The target is an ATP-cone domain-containing protein from a Rhodobiaceae bacterium.

Target sequence: MMVVKKNGRKSPFDREKLSKSIYIALKKRPIDTDTVEKFITNISRSLEELGQSEIASNTIGTMVMDGLKDLDPVAYVRFASVYRNFREEKDFIQFVDKIDVFKKR

Starting nanobody, numbered sequentially along the chain: EVQLVESGGGLVQTGDSLRLSCAASGSTAPIHVSAWFRQAPGKQRELVARVEVDGTLTYADFAKVRFTISRDTAKQTVYLQMSSLRPEDTAVYYCAVIIKTGSYWGQGTQVTVSS

The two are predicted to dock like this:
């Protein structure tokens, strides 16, 4: 299954990259690993069933945000504010630091 | 619990049109992916069309010209408009969705196209 980004670039779906992004959003949050792994597995399984050959990266991001909203509101805000693609850990952290969501009304 | 109910199938003639509907019932979160699949006798289930939360559309080659997937998010309903039907479109058509709790499938609706 290929993940299609906003710029049209495609990359294989990578459960490890999805996992890393979610764990970054949950950094220092009091959520046990088993719960996080079940959350990641549910996303991966659902996408494999219906995604077939291609899925938009935005759809994956929306699924993660919707699930994080129930799981941990702080992680939800972190993810929703900056995460657009399955990017490297450095990119996510940089976007979180630059977010104006908590400063603007 | 989330339940999907397909409707609109039936027996039609070559060249006819049909509109399939799939209503999601129950207290549900936003739908992230909506799709139609079909399975003809003796064949594997295949994607017909998919629409994603951002409006991204995907069609199988056989459906690109003749079929249109659409959705009504207020009613949590997904549609498949089928035009210029052919005998090879005869199959059971399945609705499927992804929501935050996982993927869900309907029981299917039969479409039969006679010559």

All structures and outcomes here come from computation, and none has been measured in the lab.

The first mutant swaps the nanobody's Thr101 to Leu in CDR3, and the modelled interaction stays about the same. Threonine only grazes target Asn42, whereas leucine lies against target Phe39, Ile43 and Gly67. Neighbouring binder Lys100 loses contacts, which may cancel the gain. The starting design remains the current lead.

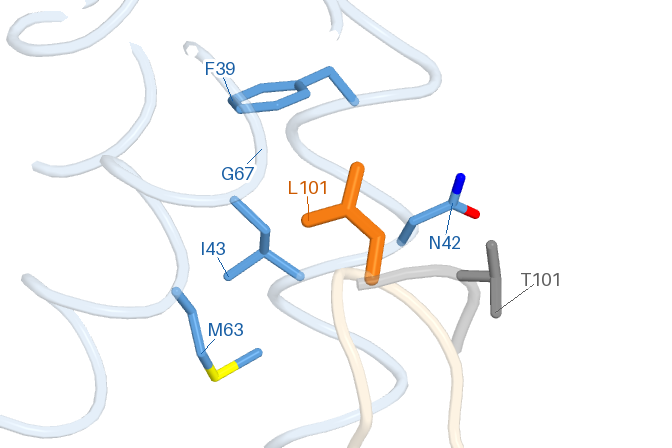
Thr101 to Leu, with the old side chain gray, the new one orange, and target residues including Phe39, Ile43 and Gly67 blue. Each close-up shows one of several predicted models, with close polar atoms joined by dashes; some don't hold up in repeat predictions, and the text doesn't count them.

Swapping Arg50 to Tyr in CDR2 makes the modelled interaction far weaker. Arginine hydrogen-bonds to the target backbone at Leu50 and Glu54. The mutant cannot be placed reliably on the target, so what tyrosine does there is unknown.

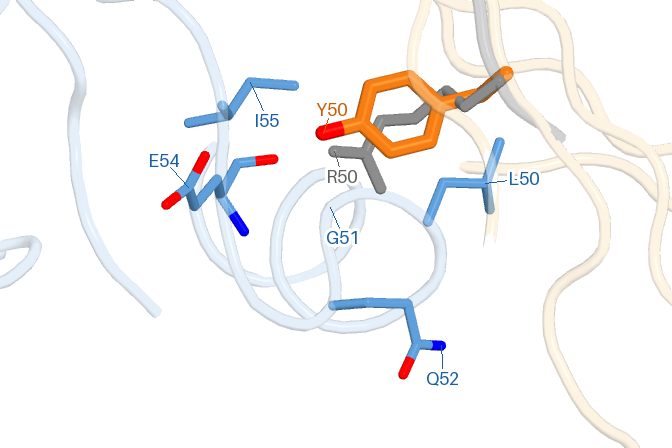
Arg50 to Tyr, overlaid on the earlier pose beside target Leu50 and Glu54.

The next mutant pairs Arg50 to Val with Lys100 to Glu, and the modelled interaction gets much weaker. In the current lead, Lys100 forms a salt bridge with target Asp70 and touches target Asp66. Glutamate would plausibly be repelled there, but with two swaps and no trustworthy pose, the cause stays open.

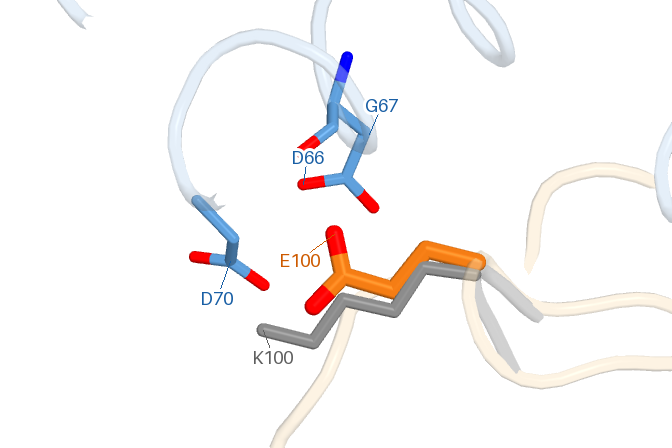
Lys100 to Glu, overlaid on the earlier pose near target Asp66 and Asp70.

With His32 to Tyr in CDR1, the modelled interaction is essentially unchanged. Both rings rest on target Thr62, Met63 and Asp66 and hydrogen-bond to that aspartate, so they appear to do the same job. Histidine stays.

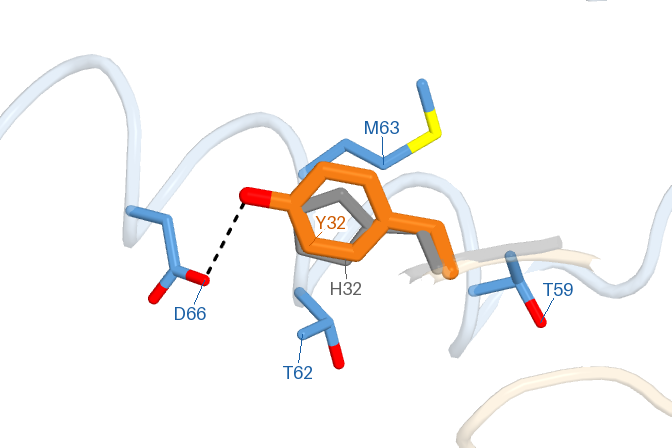
His32 to Tyr beside target Thr62, Met63 and Asp66.

Changing Arg50 to His leaves the modelled interaction far weaker. Histidine may be too short to reproduce arginine's bonds to the target backbone, though there is no dependable structure to check this against.

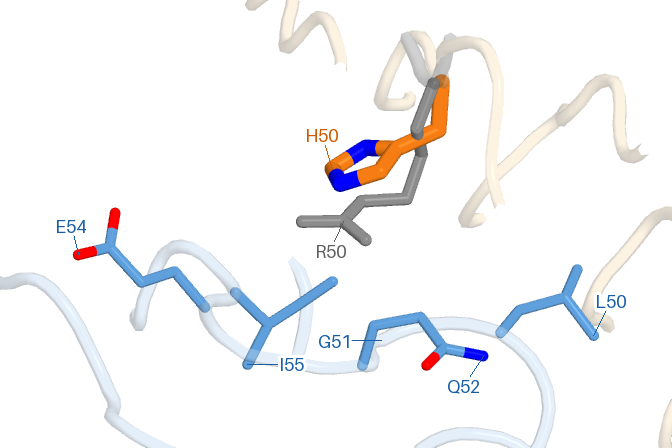
Arg50 to His, overlaid on the earlier pose near target Leu50, Gly51 and Glu54.

Gly102 to Asn in CDR3 makes the modelled interaction stronger, and this mutant becomes the current lead. Like glycine, asparagine only brushes target Asn42 and Ser46, so the benefit may be indirect, perhaps through a less flexible loop. Binder Thr101 now settles against target Phe39 and Ile43, and binder His32 gains a hydrogen bond to target Thr62.

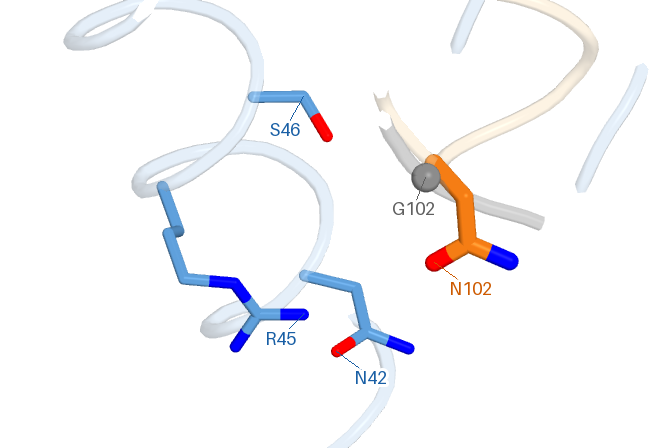
Gly102 to Asn near target Asn42, Arg45 and Ser46.

When Ala96 to Val and Ile98 to Asn are combined in CDR3, the modelled interaction weakens sharply. Valine keeps alanine's contact with target Leu50. Isoleucine covers target Ser46, Leu47, Leu50 and Met63, while asparagine hydrogen-bonds to the serine and loses Leu47. A polar amide on this mostly greasy patch is a likely cost, although neither swap is tested alone.

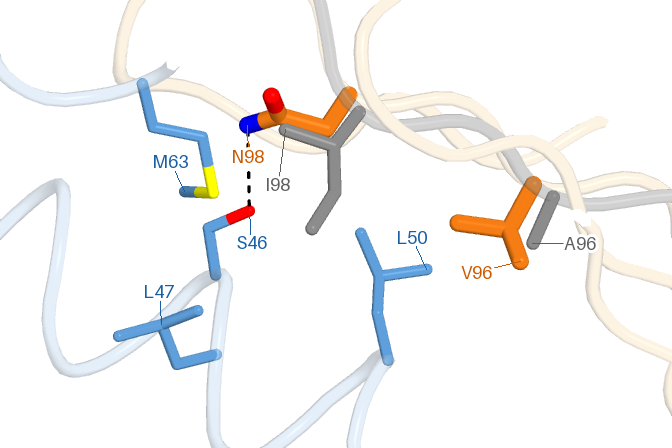
Ile98 to Asn and Ala96 to Val, with target Ser46, Leu47, Leu50 and Met63.

A mutant carrying Arg50 to Ser and Ala96 to Gly has a much weaker modelled interaction. Serine trades arginine's bonds to the target backbone for one to target Gln52, and glycine gives up alanine's contact with target Leu50. Either change could contribute.

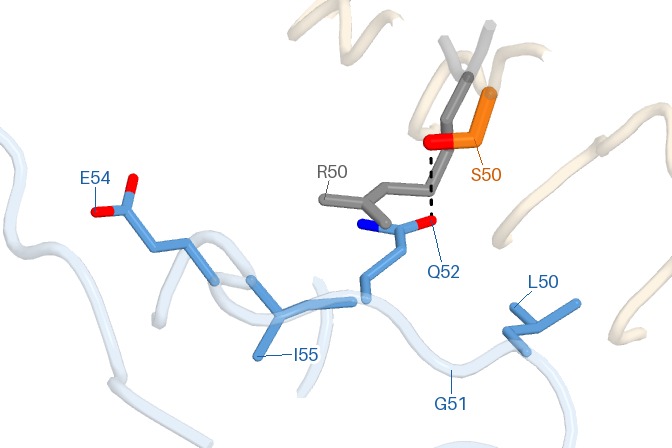
Arg50 to Ser near target Leu50, Gln52 and Glu54.

Thr56 to Pro in CDR2, together with Ile98 to Met, weakens the modelled interaction. Methionine reaches the same target residues as isoleucine, and threonine has only a faint contact with target Ala56 to lose. Binder Glu52 stops packing against that alanine, so proline may disturb the loop, but the contacts offer no clear explanation.

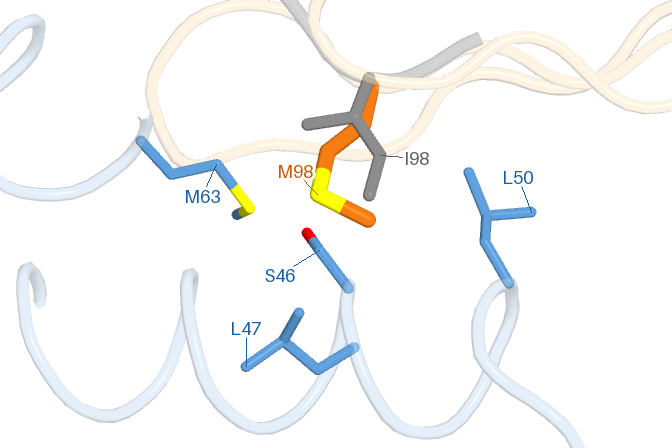
Ile98 to Met among target Ser46, Leu47, Leu50 and Met63.

With Ala96 to Phe and Thr101 to Ile, the modelled interaction gets stronger. Phenylalanine keeps the contact with target Leu50 and extends to target Glu49. Isoleucine retains threonine's contacts with target Phe39, Ile43 and Ser46 and adds target Asn42. Both probably bury more surface, though their shares cannot be separated. The pair joins Asn102 in the current lead, where binder Arg50 has now lost its bonds to the backbone of target Leu50 and Gly51.

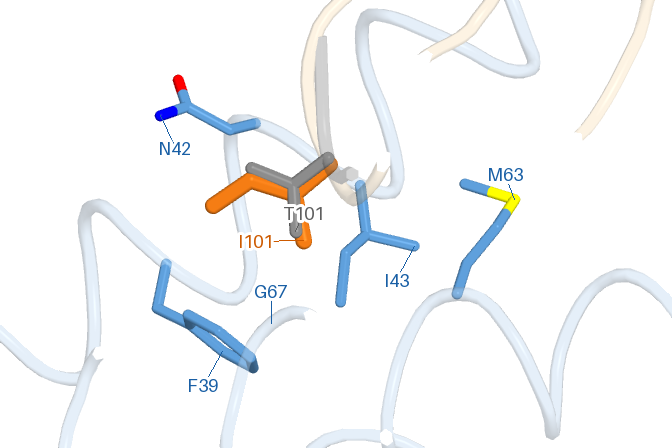
Thr101 to Ile beside target Phe39, Asn42 and Ile43.

Swapping Phe96 to Asn gives a weaker modelled interaction. The small polar side chain scarcely reaches target Glu49 and Leu50, both of which the ring covers. This single swap supports the idea that hydrophobic bulk is useful here.

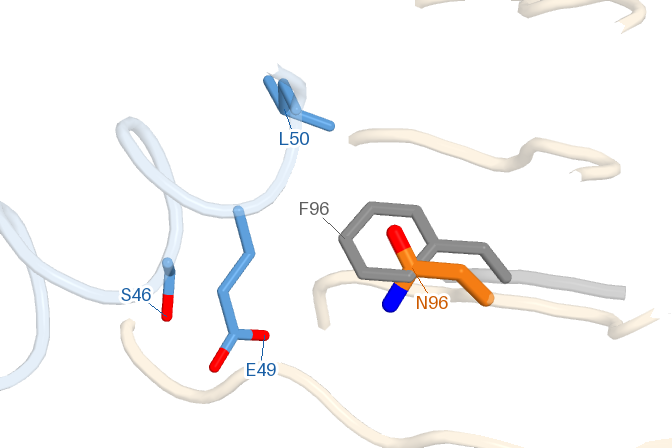
Phe96 to Asn near target Glu49 and Leu50.

After Lys100 to Arg, the modelled interaction is weaker. Arginine keeps the positive charge, the contact with target Asp66 and the salt bridge to target Asp70, so the contacts do not account for the drop.

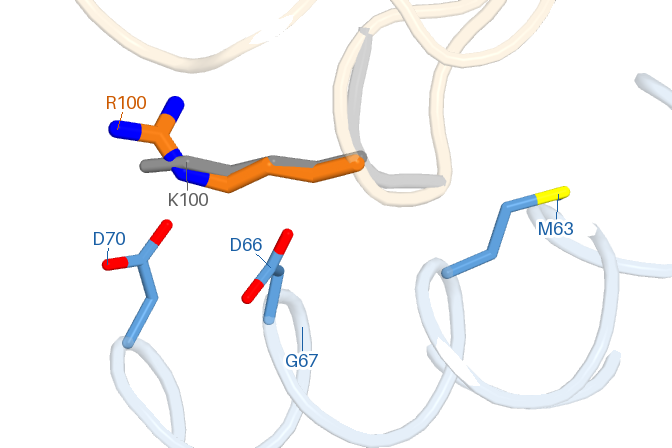
Lys100 to Arg beside target Asp66 and Asp70.

Combining Glu52 to Ile in CDR2 with Ser103 to Gly in CDR3 greatly weakens the modelled interaction. Isoleucine's side chain cannot make glutamate's hydrogen bonds to target Thr59 and the backbone of target Ala56. Glycine preserves a backbone bond to target Ser46 but lacks serine's bond to target Glu49. Polar contacts vanish at two sites, and both losses may matter.

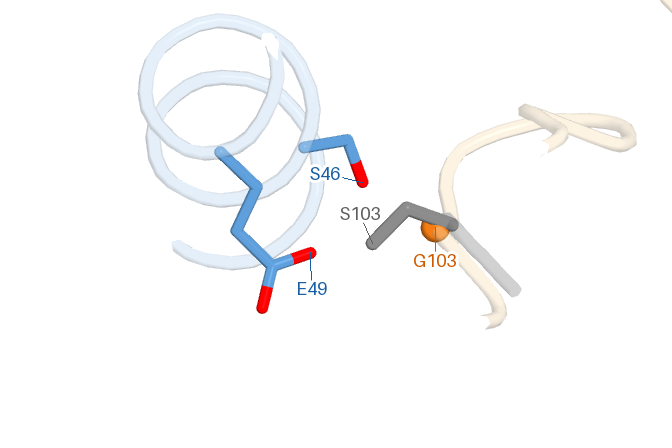
Ser103 to Gly near target Ser46 and Glu49.

Glu52 to Asp plus Ile101 to Tyr makes the modelled interaction weaker. Aspartate has glutamate's charge but is one carbon shorter, and it misses the bonds to target Ala56 and Thr59. Tyrosine reaches target Met63 and Gly67 while leaving target Ile43, and binder His32 loses contact with that methionine. Short reach, crowding or both may be responsible.

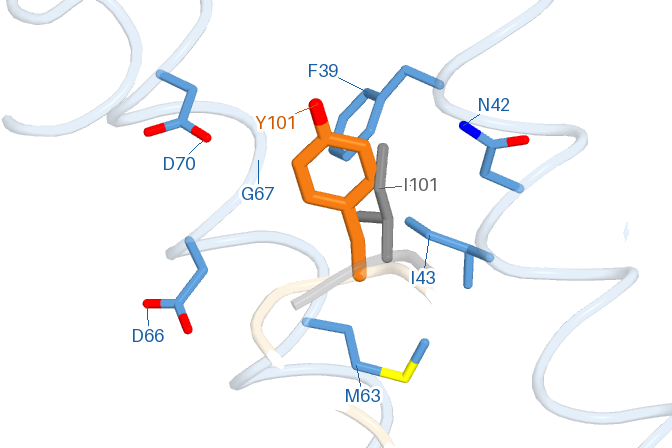
Ile101 to Tyr among target Phe39, Ile43, Met63 and Gly67.

Changing Arg50 to Gly strengthens the modelled interaction, and the swap is carried into the current lead. Arginine's bond to the backbone of target Glu54 disappears, and glycine hardly meets target Gln52. Instead, binder Thr58 lies against that glutamine and hydrogen-bonds to it, perhaps because room has opened up. The earlier swaps at this position all left a side chain in place, and they were made in designs without Phe96, where arginine had more backbone bonds to lose. Either difference could explain the contrast, so a position can be worth revisiting once its surroundings change.

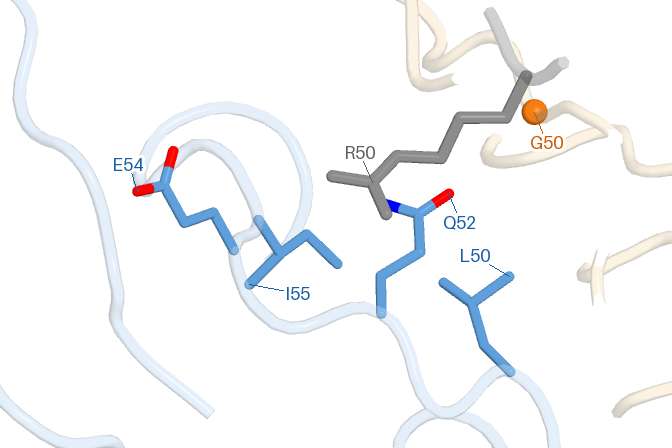
Arg50 to Gly near target Gln52 and Glu54.

In a mutant with Thr58 to Ser in CDR2 and Asn102 to Ser, the modelled interaction becomes far weaker. Binder Ser58 still touches target Gln52 but drops the hydrogen bond. Binder Ser102 lacks the bond that asparagine makes to target Asn42 in the current lead. Staying polar is apparently not enough for at least one of these positions.

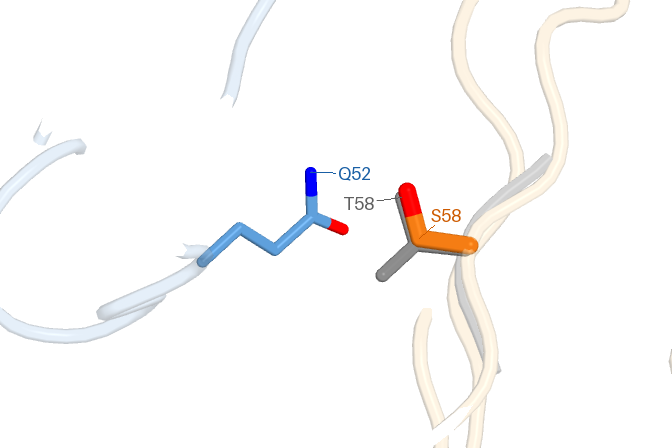
Thr58 to Ser beside target Gln52.

Val53 to Leu in CDR2 leaves the modelled interaction about level. Valine rests on target Thr59, while the longer leucine only skims target Thr59 and Thr62, suggesting that this contact matters little. Valine is kept.

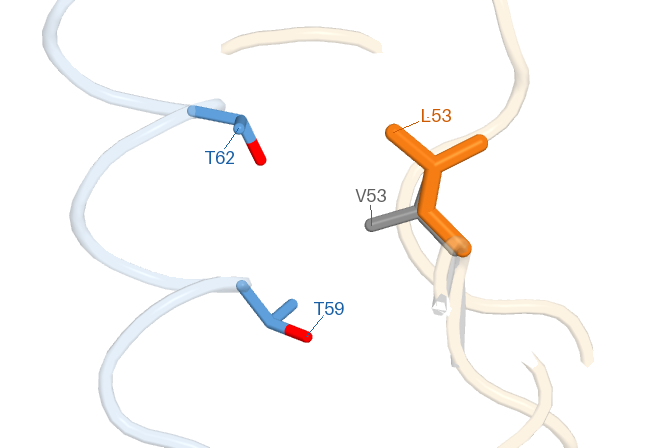
Val53 to Leu near target Thr59 and Thr62.

Pairing Glu52 to Asp with Thr58 to Glu makes the modelled interaction much weaker. Aspartate again fails to bond to target Ala56 and Thr59, and the new glutamate touches target Gln52 without threonine's hydrogen bond. A fresh bond from binder Asp54 to target Asn58 evidently does not compensate.

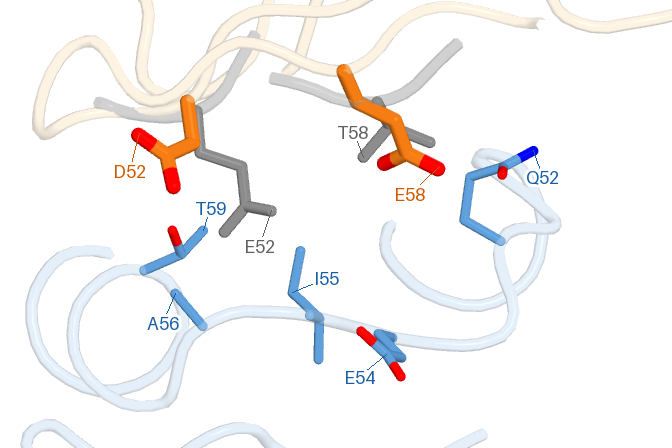
Glu52 to Asp and Thr58 to Glu, with target Gln52, Ala56 and Thr59.

With Pro30 to Arg in CDR1, the modelled interaction holds roughly steady. Proline barely reaches target Asp66, whereas arginine forms a salt bridge with it and leans on target Thr62. The cost of pulling charged groups out of water may offset these gains. The current lead is retained.

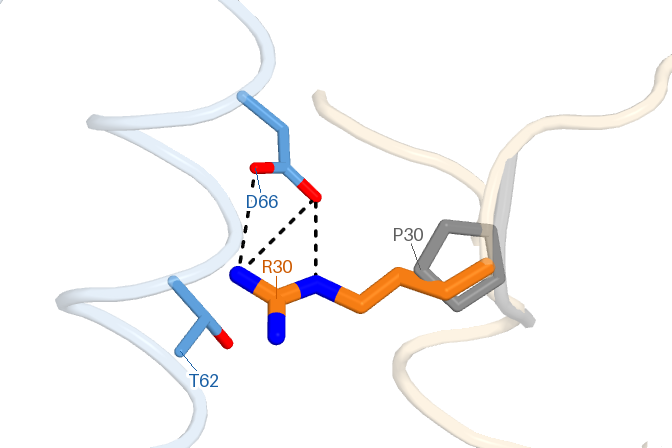
Pro30 to Arg near target Thr62 and Asp66.

The best design overall carries Arg50 to Gly, Ala96 to Phe, Thr101 to Ile and Gly102 to Asn. Its interface is confidently predicted, and its modelled interaction is far stronger than that of the starting nanobody.

Final sequence: EVQLVESGGGLVQTGDSLRLSCAASGSTAPIHVSAWFRQAPGKQRELVAGVEVDGTLTYADFAKVRFTISRDTAKQTVYLQMSSLRPEDTAVYYCFVIIKINSYWGQGTQVTVSS

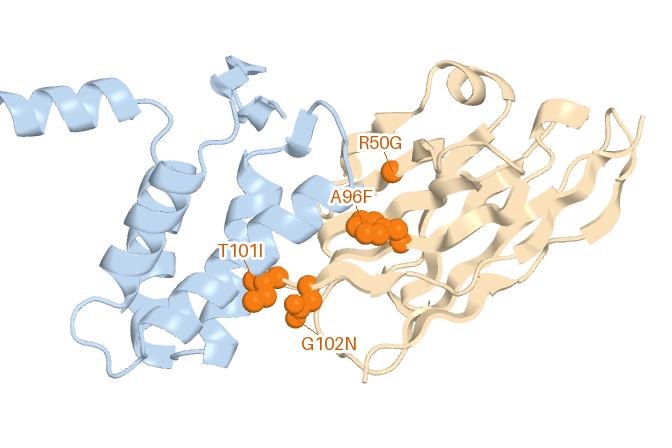
The final complex, with the target pale blue, the binder pale orange, and side chains that differ from the start as orange spheres.

The predictions favor a binder that lays hydrophobic CDR3 side chains along the target's helices. Binder Phe96 covers target Leu50, helped by binder Val33 and Phe37. Binder Ile98 meets target Ser46 and Met63, and binder Ile101 meets target Phe39 and Ile43.

Around this core, they favor polar groups with enough reach to form specific bonds. Binder Glu52 pairs with target Ala56 and Thr59, binder Thr58 with target Gln52, binder Asn102 with target Asn42, and binder Ser103 with target Glu49. At the target's acidic Asp66 and Asp70, lysine is preferred to arginine at binder position 100, while histidine or tyrosine serves at position 32. Glycine is favored at binder position 50, though it is tested only with the CDR3 swaps in place.

The predictions argue against asparagine at binder position 96 and, in the starting design, tyrosine or histidine at position 50. Paired swaps also suggest avoiding a polar residue at 98, an acid at 100, and replacements that break the hydrogen bonds from 52, 58, 102 or 103. Added contacts alone, as with binder Leu101 or Arg30, do not ensure a stronger modelled interaction.